The target is the type-4 uracil-DNA glycosylase of Zymomonas, a member of an enzyme family that removes uracil from DNA. The site is a largely helical surface with a cysteine-containing loop, and the binder is a 75-residue miniprotein that meets it mainly through two helices.

Target sequence: MSDNSWGQLKDSLQHCTCCTLYQKATQVVGGEGRKDSPVIFVGEQPGDQEDLAGRPFVGPAGKVFDEILASLEWPREEIYLTNAVKHFKYQMRGRRRIHQTPDVEEVDSCRIWLKAEWRLLRPRLTVALGATAVLSLTGKKQTLSSLRGRILMLKDVAPFIVTYHPSYVLRQPTEEGREKAYHAIQSDLKMAKDFLEKSE

Starting binder sequence: DEEEFEREAQFFKAMLAILKFLKRSSSDEEREFFKKEFIRQIAKVLRRMLSRKDDDRDSVRQLIKLAIEMLEVIA

All structures, and all verdicts on whether binding rises, falls or holds, come from computation rather than measurement. Each candidate makes substitutions in the best design so far and is compared with it.

## Candidate 1

With F11M and F33W applied, predicted binding is reduced. In the binder's first helix, Phe11 lies against target His15, Cys16, Thr17, Cys18 and Trp113, whereas methionine reaches only His15 and Cys16. In the second helix, Trp33 adds target Arg111 and Ile112 to the Lys115 contact of Phe33. The lost packing may outweigh this gain, though neither substitution is tested alone.

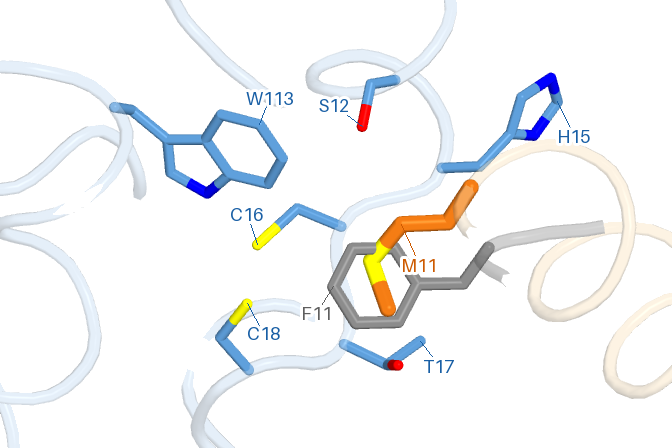
F11M is shown near target His15, Cys16 and Trp113, with the old side chain gray, the new one orange and target residues blue. In every panel, a dashed line is a polar contact in that particular model; the description keeps to bonds found in a majority of the models.

## Candidate 2

The model estimates that A17M diminishes binding. On the first helix, methionine touches target Gln8 just as alanine does, so its extra length finds no new partner. Binder Arg40 also loses its salt bridge to target Asp108, a distant change with no evident cause.

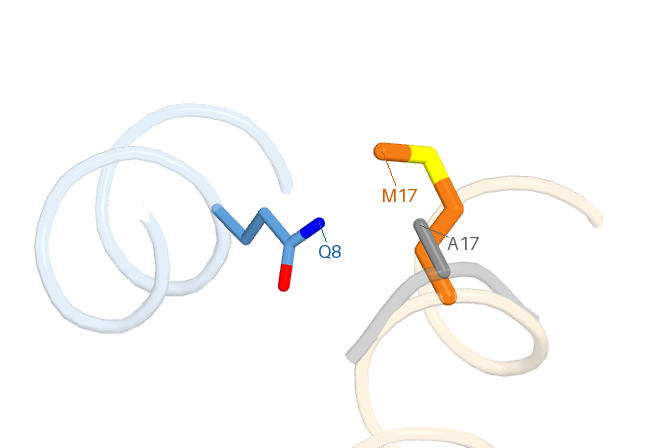
A17M is shown beside target Gln8.

## Candidate 3

E29L, F33S, R40L and V45A, all in the second helix, are flagged as binding far more loosely in the prediction. No reliable binding arrangement emerges. The set removes a like-charge pairing with target Asp156, but also the aromatic ring against Lys115 and the charge that pairs with Asp108. Binder Val45 only grazes target Thr17 to begin with.

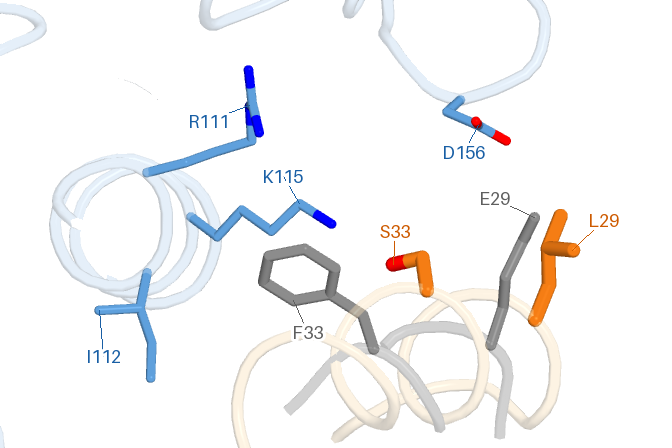
F33S and E29L are shown with target Arg111, Ile112, Lys115 and Asp156.

## Candidate 4

The computed outcome of E37R is a loss of binding, and the binder's placement becomes uncertain. Binder Glu37 rests on target Ile112, near Arg111 and Lys115, so a positive charge here plausibly meets repulsion.

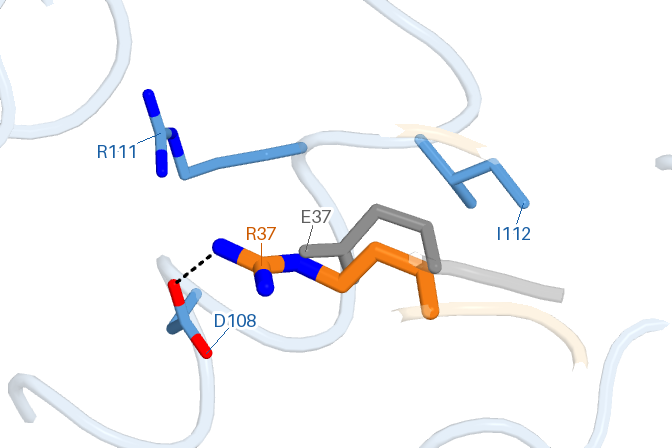
E37R is shown with target Asp108, Arg111 and Ile112.

## Candidate 5

The M15Q, F34M variant is predicted to bind far worse, and the model cannot place it with assurance. Binder Met15 brushes target Ser12 and Trp113, while Phe34 covers target Ile112, Lys115 and Ala116. Making one polar and the other flexible may erode the hydrophobic middle of the interface.

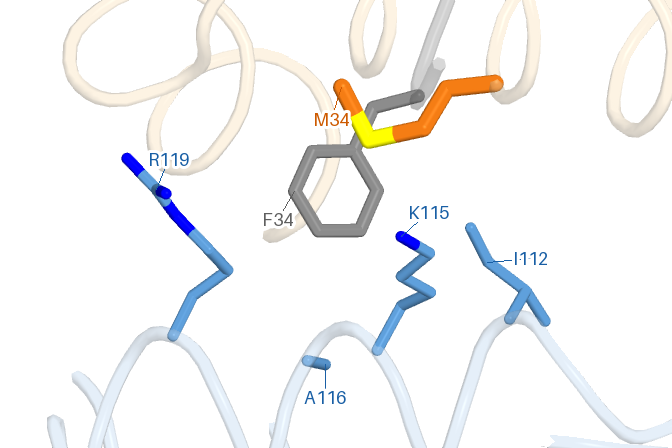
F34M is shown with target Ile112, Lys115, Ala116 and Arg119.

## Candidate 6

What E8A, Q10E, I18V and L22F produce in the first helix is weaker predicted binding. Ala8 cannot make the glutamate's hydrogen bond to target Thr17, and the shorter Val18 only skims target Gln8 and Ser12. Glu10 keeps target His15, while Phe22 trades target Arg119 for Ala116. New hydrogen bonds elsewhere apparently do not compensate.

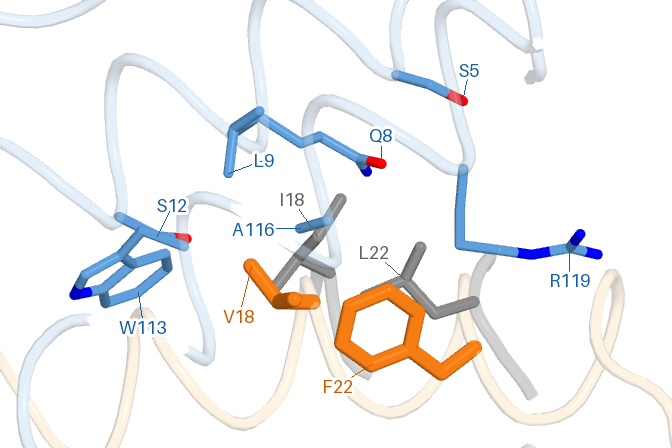
I18V and L22F are shown with target Gln8, Ser12, Ala116 and Arg119.

## Candidate 7

With F33W and R48M applied, binding is expected to fall. Beforehand, binder Phe33 contacts target Lys115 and Arg48 hardly reaches target Thr17. The new complex is too uncertain for its contacts to explain the result.

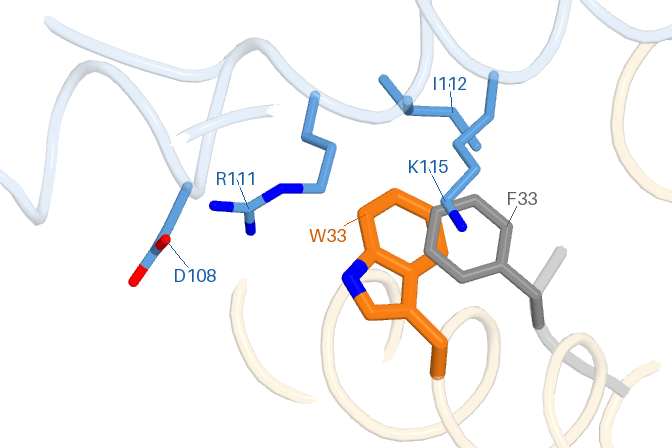
F33W is shown with target Arg111, Ile112 and Lys115.

## Candidate 8

The model estimates that A14G, I18L, F33W and D56T boost binding. Leu18 leaves the polar target Gln8 for Leu9 and Trp113, better partners for a hydrocarbon side chain. Trp33 again spreads across target Arg111, Ile112 and Lys115. Gly14 gives up side-chain packing but keeps the backbone hydrogen bond to target Ser12, and Thr56 sits in a loop without lasting target contact.

All four are carried forward. Since F33W also appears in two losing candidates, the credit belongs to the combination.

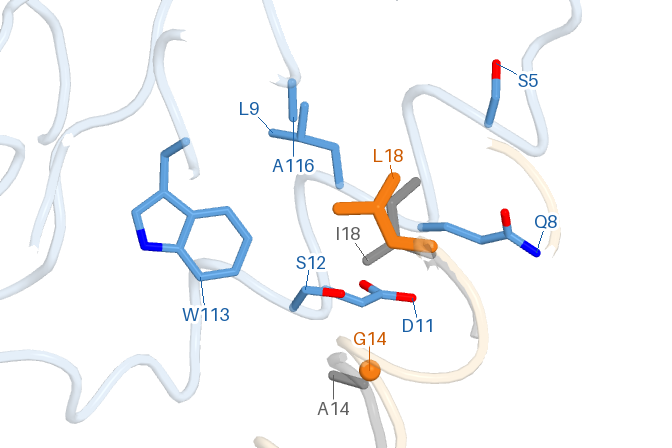
I18L and A14G are shown with target Gln8, Leu9, Ser12 and Trp113.

## Candidate 9

L18M, S26A, E30H and F34E are flagged as much weaker in the prediction. Met18 keeps target Leu9 but loses Trp113, and His30 forfeits the salt bridge to target Arg119. Glu34 pairs with that arginine instead, abandoning target Ile112, Lys115 and Ala116, while position 26 stays marginal. A relocated salt bridge seems a poor return for the lost packing.

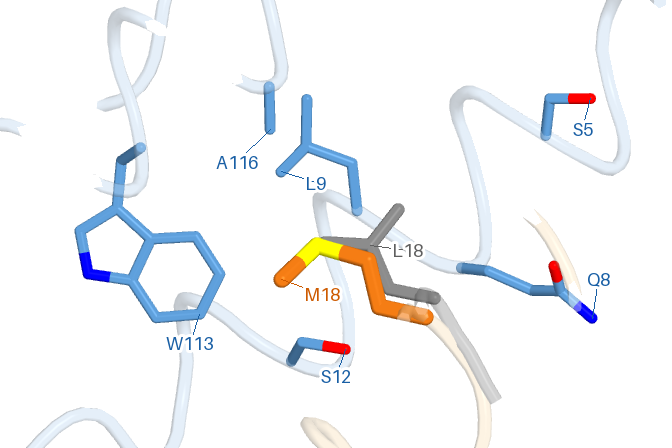
L18M is shown with target Leu9 and Trp113.

## Candidate 10

The predicted outcome of F34Q is a loss of binding. Glutamine holds no stable contact where the ring covered target Ile112, Lys115 and Ala116. This lone substitution suggests that position 34 needs a broad nonpolar surface, consistent with the methionine and glutamate results.

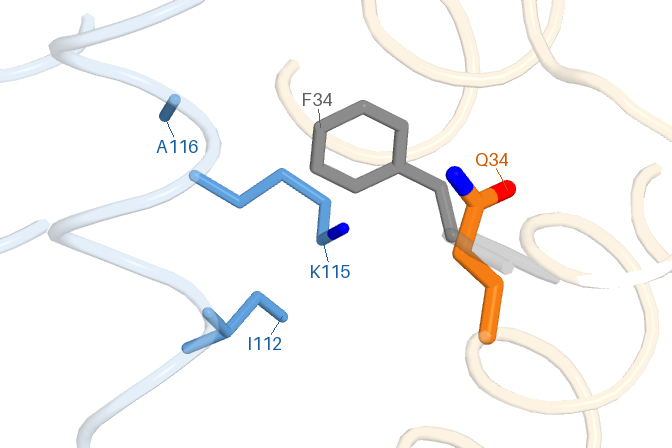
F34Q is shown with target Ile112, Lys115 and Ala116.

## Candidate 11

The F11M, L22M variant is predicted to bind better. This time Met11 retains target Cys18 and Trp113 as well as His15 and Cys16, and its backbone hydrogen-bonds to Ser12. Met22 lies on target Arg119, as leucine did. Elsewhere, binder Glu4 engages target Tyr22 and binder Met15 settles against Trp113.

Both substitutions are kept. The contrast with candidate 1 suggests that methionine's fit at position 11 depends on its neighbors, although L22M may also contribute.

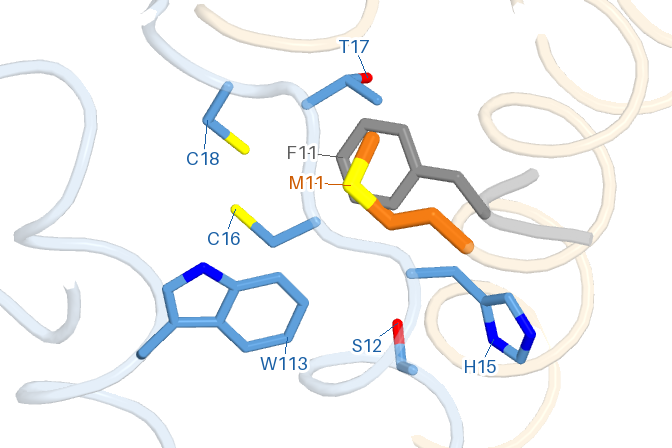
F11M is shown with target Ser12, His15, Cys16, Cys18 and Trp113.

## Candidate 12

What Q10T and F34I produce is weaker computed binding. Thr10 preserves the contact with target His15. Binder Phe34 now leans on target Arg119, but the shorter, branched isoleucine finds no consistent partner, making it the likelier cause.

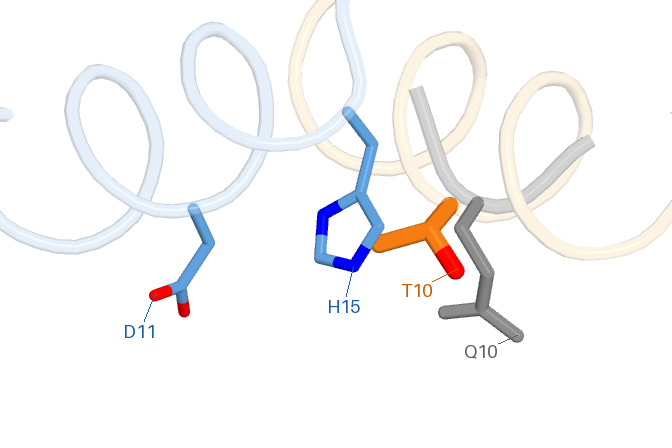
Q10T is shown with target Asp11 and His15.

## Candidate 13

With F21Y, F34A, F38I and Q41L applied, predicted binding drops sharply. Tyr21 keeps target Leu120 but loses Ser5. Along the second helix, positions 34, 38 and 41 all disengage, giving up target Arg119, Ile112, Cys18 and a hydrogen bond to the Ser109 backbone. Trimming two aromatic side chains probably leaves that helix poorly supported.

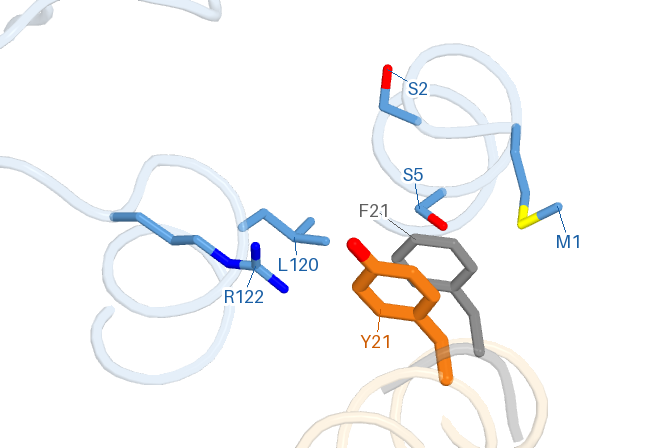
F21Y is shown with target Ser5, Leu120 and Arg122.

## Candidate 14

The model estimates that S26D and Q41L greatly diminish binding. In the binder's loop, Asp26 loses serine's hydrogen bond to target Arg119 and forms no salt bridge, despite its complementary charge. Leu41 still touches target Cys18 and Ile112 but cannot hydrogen-bond to the Ser109 backbone. Either loss could matter.

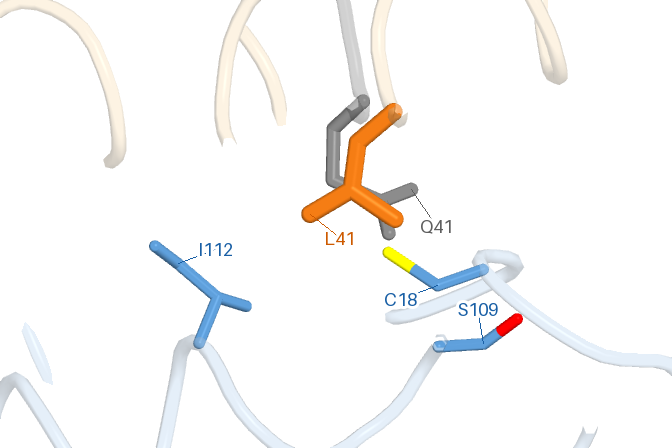
Q41L is shown with target Cys18, Ser109 and Ile112.

## Candidate 15

Q41H is flagged as looser in the prediction. Histidine preserves glutamine's contacts with target Cys18 and Ile112 and its hydrogen bond to the Ser109 backbone, so that bond alone does not account for the preference. Binder Met15 loses its backbone hydrogen bond to target Ser12, perhaps because the rigid ring shifts the fit.

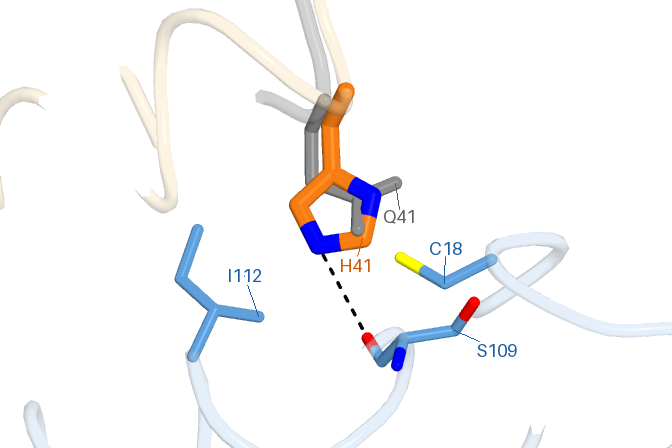
Q41H is shown with target Cys18, Ser109 and Ile112.

## Candidate 16

The computed outcome of M15L is a gain in binding. Binder Met15 packs against target Trp113 and hydrogen-bonds through its backbone to Ser12. Leucine gives up that bond but contacts both Ile112 and Trp113, suggesting that its compact, branched shape fills this hydrophobic spot better. The substitution is carried forward.

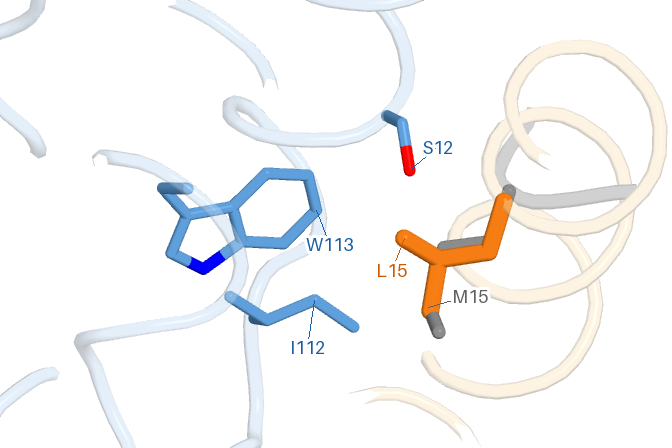
M15L is shown with target Ser12, Ile112 and Trp113.

## Candidate 17

The R24A variant is predicted to bind about equally. Neither side chain at this first-helix position stays in touch with the target. Binder Arg40 gains a salt bridge to target Asp108 while binder Lys44 loses a hydrogen bond to Ser109. The substitution is not adopted.

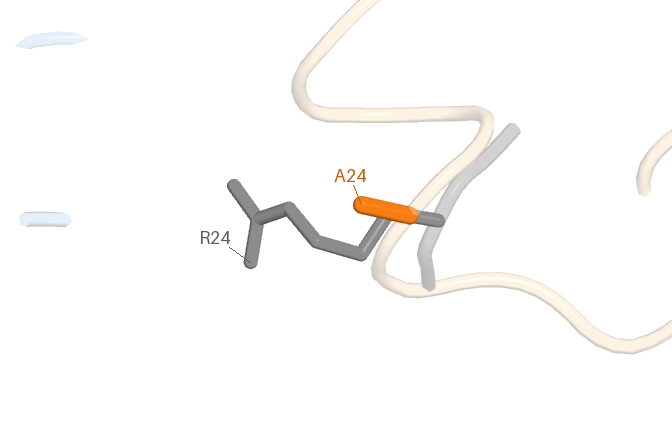
R24A is shown with no target residue close enough to draw.

## The resulting design

The best design overall is candidate 16, carrying F11M, A14G, M15L, I18L, L22M, F33W and D56T. It is predicted to bind far better than the starting design, with a confidently modelled interface.

Final binder sequence: DEEEFEREAQMFKGLLALLKFMKRSSSDEEREWFKKEFIRQIAKVLRRMLSRKDDTRDSVRQLIKLAIEMLEVIA

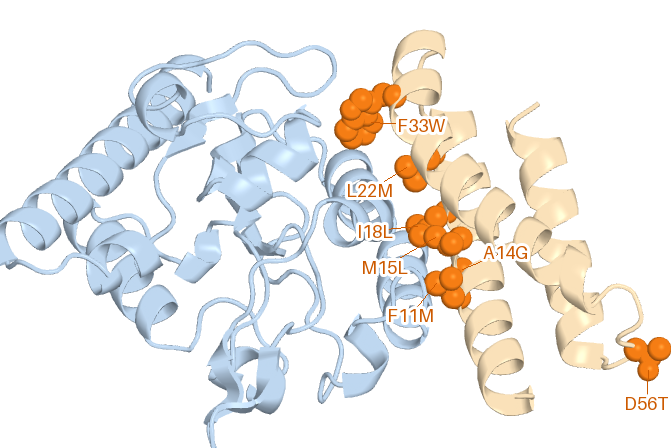
The final complex shows the target in pale blue, the binder in pale orange and the side chains that differ from the start as orange spheres.

## What this target wants

The predictions favor nonpolar side chains across the target's Leu9, Ile112 and Trp113. On the binder's first helix, leucine at 15 has the most direct support, while Met11, Leu18 and Met22 succeed within combinations. On the second, the favored design sets Trp33 and Phe34 against target Lys115, and Phe38 against Ile112.

Around this core, the predictions favor keeping the polar contacts: binder Glu4 and Arg7 near target Tyr22, Ser26 with target Arg119, Glu37 with target Lys115, and Gln41 and Lys44 with target Cys18 and Ser109.

They disfavor replacing binder Phe34, since every alternative appears in a losing candidate, though only glutamine is tested alone. They also argue against arginine at 37, methionine at 17, and histidine or probably leucine at 41.